User: How can a nanobody grip a patch of helices and loops where acidic side chains sit among greasy and aromatic ones? The target is RPB4 from Hepatospora eriocheir.

Target sequence: MFELGEENRKASIPEVYHIMNEIKDRYQYNNSNRAIVFRETFEYVRELNQIENSKDLENLKKLLKEEFYLKGDDISSLLSLFPSTVVEVRALIPTLKYIDDEIIKQFLNQMKKIKK

Starting nanobody: EVQLVESGGGLVQPGGSLRLSCAASGFTLSGGIAAWFRQAPGKEREGVSGIRTLIGTTYYADSVKGRFTISSDNAKNTVYLQMNSLRPEDTAVYYCARQIPEGADYRWIDATYYWGKGTLVTVSS

A model of the two together, with the target as the first chain:
Amino acid sequence: MFELGEENRKASIPEVYHIMNEIKDRYQYNNSNRAIVFRETFEYVRELNQIENSKDLENLKKLLKEEFYLKGDDISSLLSLFPSTVVEVRALIPTLKYIDDEIIKQFLNQMKKIKK
Amino acid sequence: EVQLVESGGGLVQPGGSLRLSCAASGFTLSGGIAAWFRQAPGKEREGVSGIRTLIGTTYYADSVKGRFTISSDNAKNTVYLQMNSLRPEDTAVYYCARQIPEGADYRWIDATYYWGKGTLVTVSS
């Protein structure tokens, strides 16, 4: 069971990836159903993950919360979906639909800096 | 206690310069927008300048562009407004303001702010 330390929000793909990466050796050679599911899930999140550096992930999460005051679930959606344009943000994350274009462009620019 | 305390106001001749400071106590200034507003006698309060304290993006009213410079020093928990080439129409009470972290962000001029007490700037010969 992974604990994210944050209440009232869904985990993002990069957060899941980095937690699973830290504990992957526990499941490397085990034939249990739990270990098989772990390895398959880890492969899936590794393919989807856009943020390789865990320090960059934590810095970006902090920035989205503290500079832009984005809600936790919106932060998780941004990190998992990793949109690149204002149109994509508004289409994919309805709670951000009415935010001014200039604001969306600013946090997208910060996200671009850390994309793998 | 949460406070924003402005300083650096005073009387200055046209063409002169002043530097306003706004020190925050009881909270961390960094994160979100810090801004300066002003209110001249008989007029509505208006936006002067804003800064996004973590990424450094700056905003200016057209009437002050090129003359005023906003900056922040997060280590000192302080935001500054350097005012150059002052004109009589710059005479006003200047207020420091700090964005209240409520909901999704807006343009700097439209954000909800916590306000300082103000400092008087008088530009007169």

Reply: It must cover the nonpolar groups without leaving buried polar ones unpaired. All structures and effects on binding here are computed from a modelled interface, not measured. Numbering is sequential along each chain, with no antibody scheme. Changed residues are the binder's, and the partners they touch are the target's.

User: CDR3's I100 has no steady target contact. Evaluate the effect of I100→T on affinity.

Reply: Predicted affinity falls sharply, and no reliable pose emerges. Contacts don't explain this, so the starting design remains the running best.

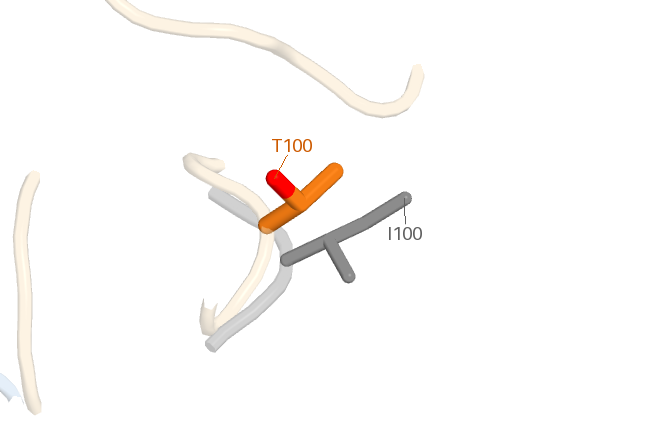
I100→T, with no target residue near enough to draw; close-ups show old side chains in gray, new ones in orange and target residues in blue. The close-ups each come from a single predicted structure, whose polar contacts are dashed; the description keeps to bonds found in a majority of the models.

User: CDR2's Y59 hydrogen-bonds to E102 and Q106, and CDR3's P101 rests on Y69. What is your best estimate for Y59→V + P101→L?

Reply: Much weaker binding, by this estimate, with no dependable pose. Losing tyrosine's reach or proline's rigidity could be responsible.

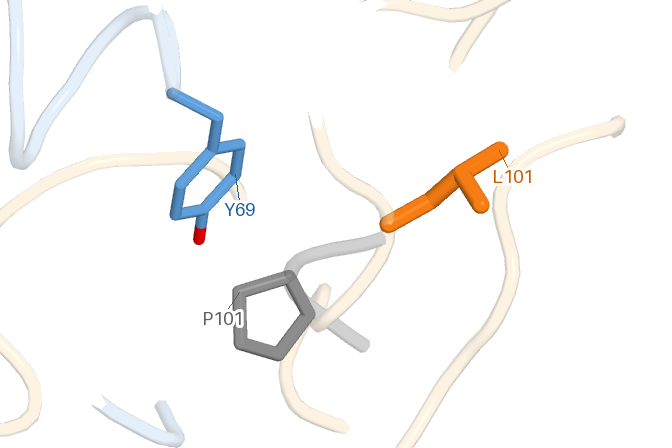
P101→L beside target Y69.

User: CDR1's G32 hydrogen-bonds through its backbone to E66 and E67. Does G32→P + Y59→F impair binding?

Reply: Yes, severely, in the prediction, and the pose becomes uncertain. Proline lacks a backbone NH and restricts the loop, making it a plausible but unisolated cause.

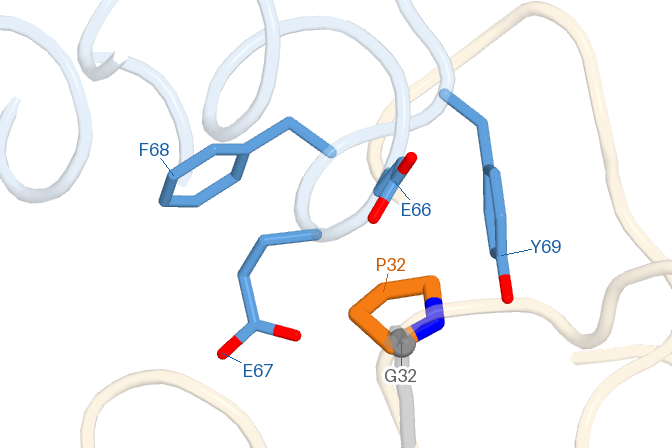
G32→P overlaid on the earlier pose, near target E66, E67 and Y69.

User: In CDR2, L54 lies against L63, E66 and E67, while T57 grazes Q106. Evaluate L54→D + T57→K.

Reply: Predicted affinity drops steeply, without a credible pose. Aspartate would put negative charge beside two glutamates and remove nonpolar cover, though the lysine may also contribute.

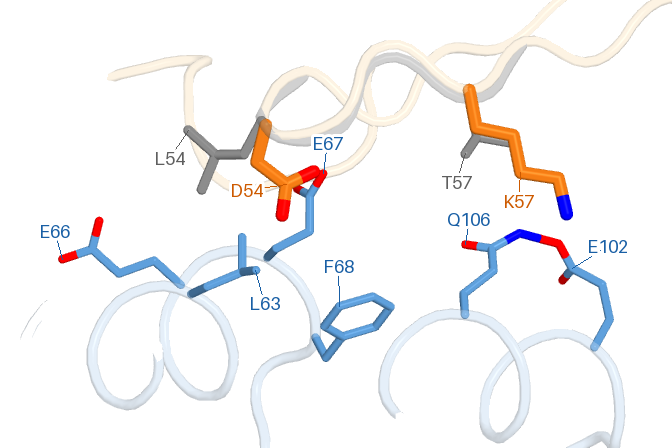
L54→D + T57→K overlaid on the earlier pose, near target L63, E66, E67 and Q106.

User: In CDR3, G103 brushes Y69 and K71, and D105 brushes E67, F68, I99 and I103. Would G103→A + D105→S strengthen, weaken or preserve binding?

Reply: Roughly preserve it, by this estimate. A103 skims K71 and S105 holds no steady contact, so apparently little is lost or gained. The starting design stays.

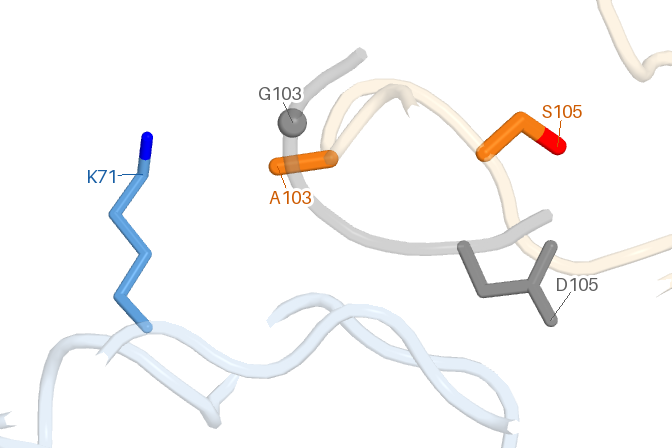
G103→A + D105→S near target K71, with the old binder overlaid on the new pose.

User: CDR2's R52 hydrogen-bonds to Q106. Does R52→M + D105→Y impair binding?

Reply: No, predicted binding improves, and this becomes the running best. M52 settles against E67, F68 and Q106, and Y105 against I103. Binder T57 gains a hydrogen bond to Q106 as Y59 loses its own. Uncharged side chains probably suit this greasy patch, though neither change can take sole credit.

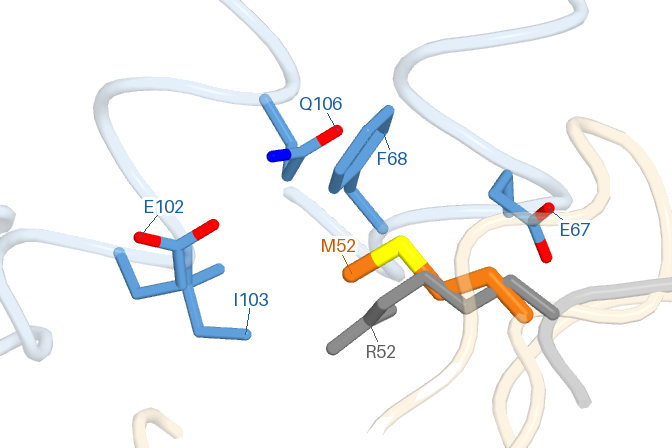
R52→M among target E67, F68, I103 and Q106.

User: G32 now pairs with the backbones of both E66 and E67, and Y105 touches I103. Evaluate G32→Y + Y105→R.

Reply: Affinity is predicted to fall greatly, and no pose is trustworthy. Tyrosine may crowd the backbone pairing, while arginine brings charge to a nonpolar surface.

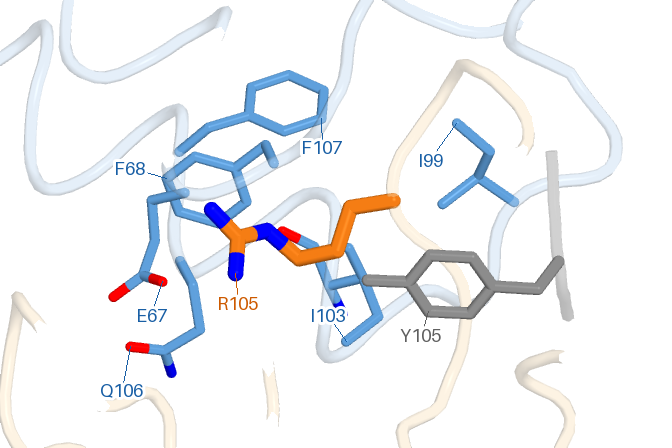
Y105→R overlaid on the earlier pose, near target F68, I99 and I103.

User: What is your estimate for G32→S alone, at that same backbone contact?

Reply: Far weaker binding, by this estimate, again without a settled pose. Even a small side chain is costly, suggesting that the loop needs glycine's close approach or its unusual backbone angles.

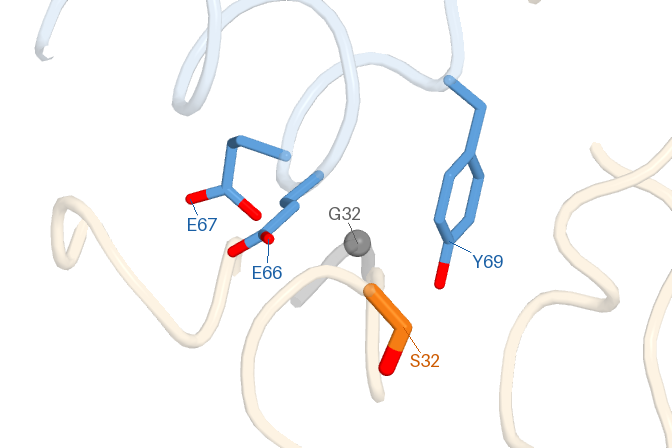
G32→S overlaid on the earlier pose, near target E66, E67 and Y69.

User: Y59 now leans on E102, and CDR3's Y106 grazes Y98 and D100. Does Y59→F + Y106→N impair binding?

Reply: No, modelled binding improves, and both changes join the running best. F59 touches E102 and I103, binder M52 also reaches I103, and N106 forms a backbone hydrogen bond with D100. The hydroxyl at 59 had already lost its bonds and may have been dispensable, but the two contributions cannot be separated.

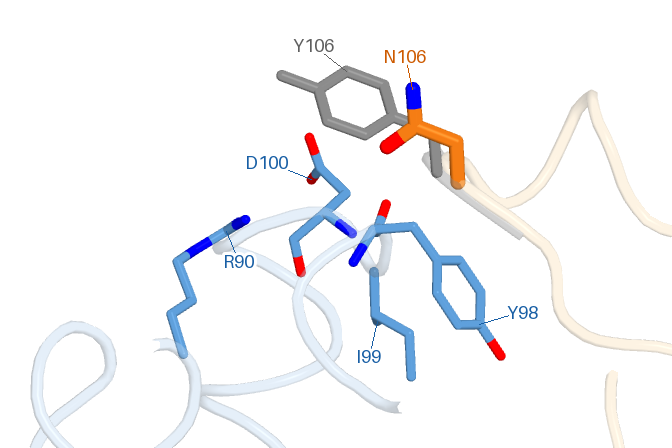
Y106→N near target Y98, I99 and D100.

User: CDR1's G31 hydrogen-bonds through its backbone to Y69, as N106 does to D100. Evaluate G31→M + N106→M.

Reply: Predicted affinity decreases drastically, leaving no convincing pose. Methionine at either position might disturb the loop shape behind those bonds.

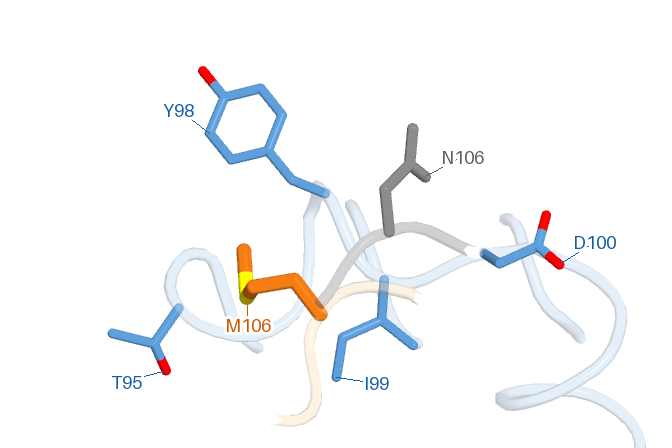
N106→M near target Y98, I99 and D100.

User: I100 now just brushes Y69. What is your estimate for I100→T in this background?

Reply: Stronger binding, by this estimate, making a new running best. T100 has no steady contact, but binder A104 gains Y69 and Y105 gains L70 and L96. Meanwhile, binder M52 lets go of E67 and I103, and F59 of I103. The effect seems indirect, perhaps a reseating of CDR3. The same change was strongly unfavorable at the start, so its value depends on the surrounding residues.

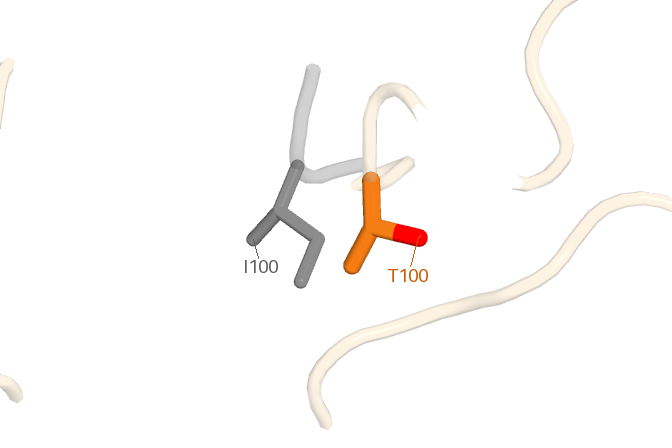
I100→T, with no target residue close enough to show.

User: CDR2's T53 makes glancing contact with E67. Does T53→Y impair binding?

Reply: Yes, binding is predicted to suffer. Y53's backbone bonds to E67 and binder S30 bonds to E66, but the hydrogen bonds from binder R98 to Y69 and Y105 to D100 disappear. The larger residue may shift the binder at CDR3's expense.

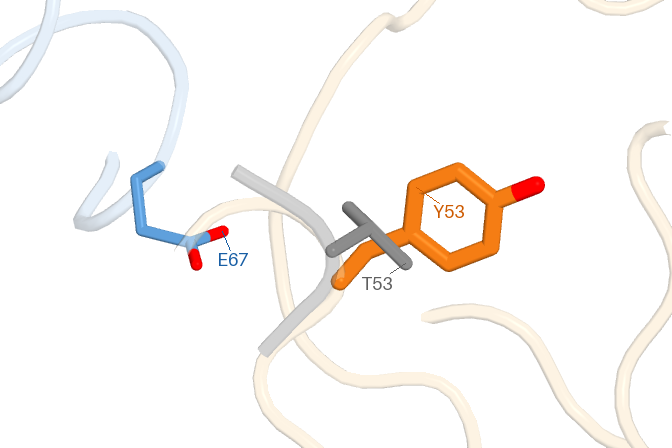
T53→Y beside target E67.

User: CDR3's R98 hydrogen-bonds to Y69. Y105 covers L70, L96 and I99 and pairs with D100's backbone. Evaluate R98→L + Y105→F.

Reply: Predicted affinity falls a long way. L98 has no steady contact, F105 rests on I103 instead, and binder A104 leaves Y69, although M52 regains E67 and I103. Leucine cannot replace arginine's hydrogen bond, and the missing hydroxyl may alter where the ring sits. Either could matter.

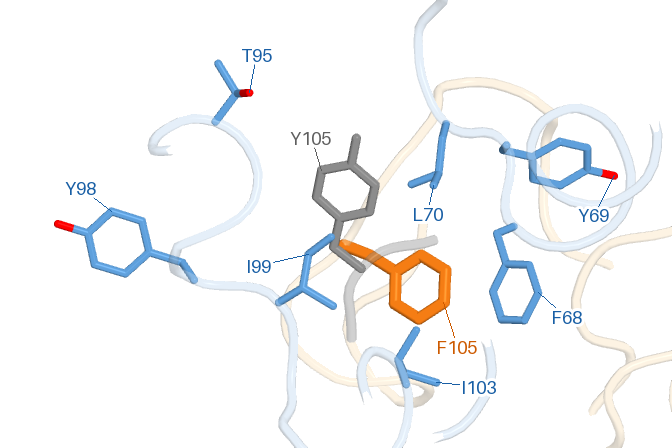
Y105→F among target F68, L70, I99 and I103.

User: T57 touches and hydrogen-bonds to Q106, and P101 still rests on Y69. Would T57→N + P101→G strengthen, weaken or preserve binding?

Reply: Weaken it greatly, by this estimate. N57 keeps both interactions, but G101 only skims Y69. Binder A104 loses Y69, and Y105 loses L70 and L96. That points toward a slackened CDR3, though the glycine is not tested alone.

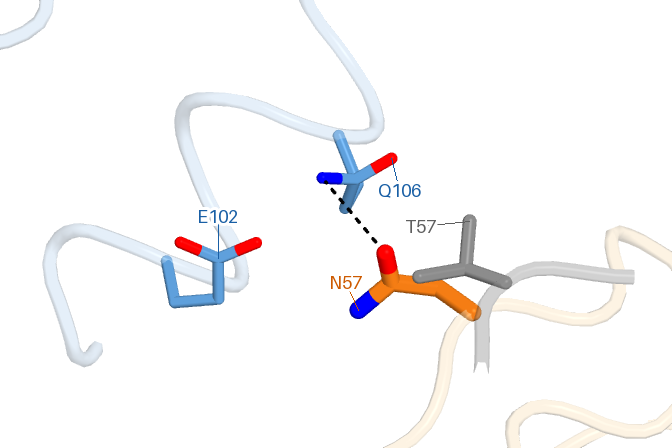
T57→N near target E102 and Q106.

User: Does T53→R + P101→S, at those contacts with E67 and Y69, impair binding?

Reply: Yes, heavily, according to the prediction. R53 hardly meets E67, so no salt bridge appears, and S101 only grazes Y69. Despite some new contacts, binder R98 and A104 lose Y69, and G32 loses its pairing with E67's backbone. Bulk at 53 and flexibility at 101 are both plausible causes.

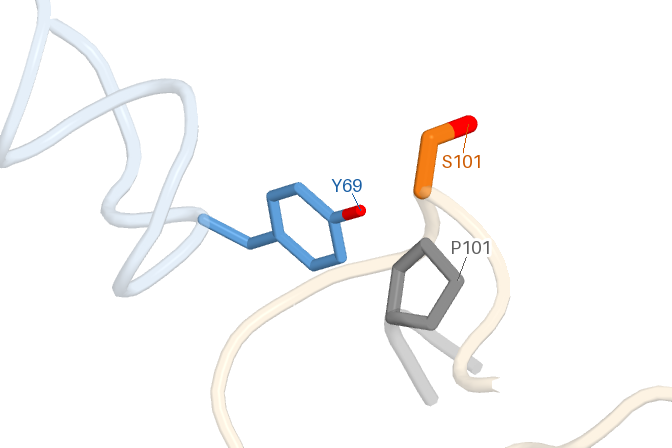
P101→S beside target Y69.

User: Evaluate T57→L alone, at the contact with Q106.

Reply: Predicted affinity decreases. L57 lies against E102 and I103 but gives up the hydrogen bond. Neighboring contacts reshuffle, with binder L54 losing L63 and I55 losing Q110. A small polar residue probably holds CDR2 in place better.

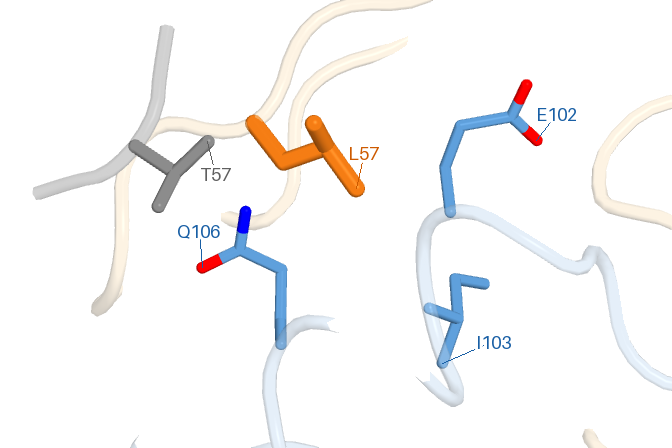
T57→L near target E102, I103 and Q106.

User: CDR2's I55 touches L63, E67 and Q110, and CDR3's A104 touches Y69. What is your estimate for I55→V + A104→Q?

Reply: Weaker binding, by this estimate. V55 keeps those contacts and adds F68, whereas Q104 turns to Y98. Binder Y105 trades L70, L96 and I99 for I103. Glutamine may be too large for the spot beside Y69, though the valine could share responsibility.

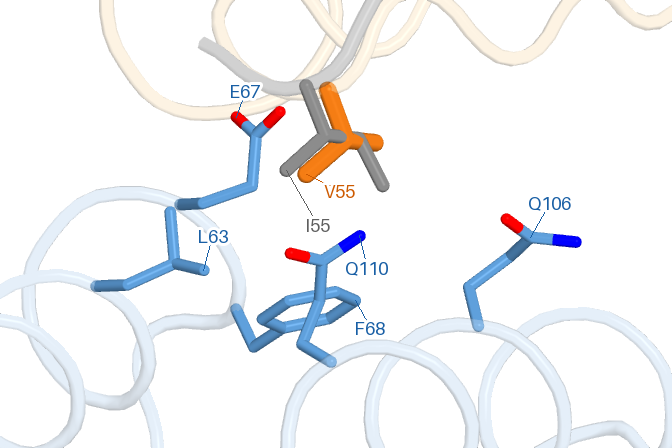
I55→V among target L63, E67, F68 and Q110.

User: Which design comes out best overall?

Reply: The one carrying R52→M + Y59→F + I100→T + D105→Y + Y106→N. Its predicted binding is far better than the starting design's, with moderate confidence in the interface.

Final nanobody: EVQLVESGGGLVQPGGSLRLSCAASGFTLSGGIAAWFRQAPGKEREGVSGIMTLIGTTFYADSVKGRFTISSDNAKNTVYLQMNSLRPEDTAVYYCARQTPEGAYNRWIDATYYWGKGTLVTVSS

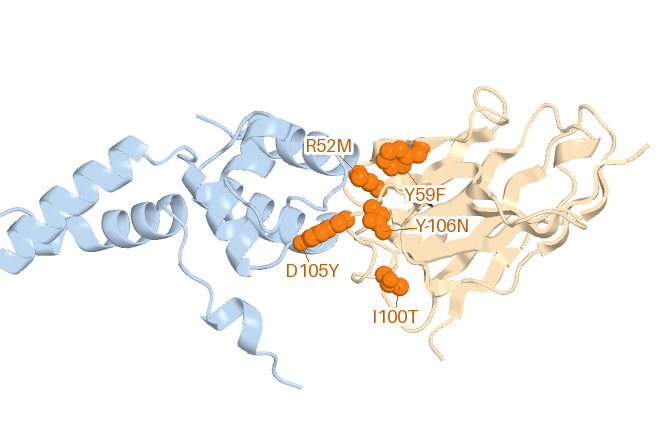
The final complex, with the target pale blue, the binder pale orange and side chains that differ from the start as orange spheres.

User: What does this target want from a binder?

Reply: The predictions favor a close backbone fit along target E66 to Y69, supplied by glycines at binder 31 and 32, with the clearest evidence at 32. In CDR2, they favor nonpolar side chains at 52, 54 and 55, covering target L63, F68 and the neighboring glutamates, and a small hydrogen-bonding residue at 57 for target Q106.

In CDR3, they favor R98, a rigid P101 and a small A104 around target Y69, with tyrosine at 105 over target L70, L96 and I99. Binder T100 helps only in the later background.

They argue against any side chain at binder 32, bulk at 53 and leucine at 57. From paired changes, and so less certainly, they also disfavor negative charge at 54, replacing the proline at 101, and changes that pull Y105 off its nonpolar patch.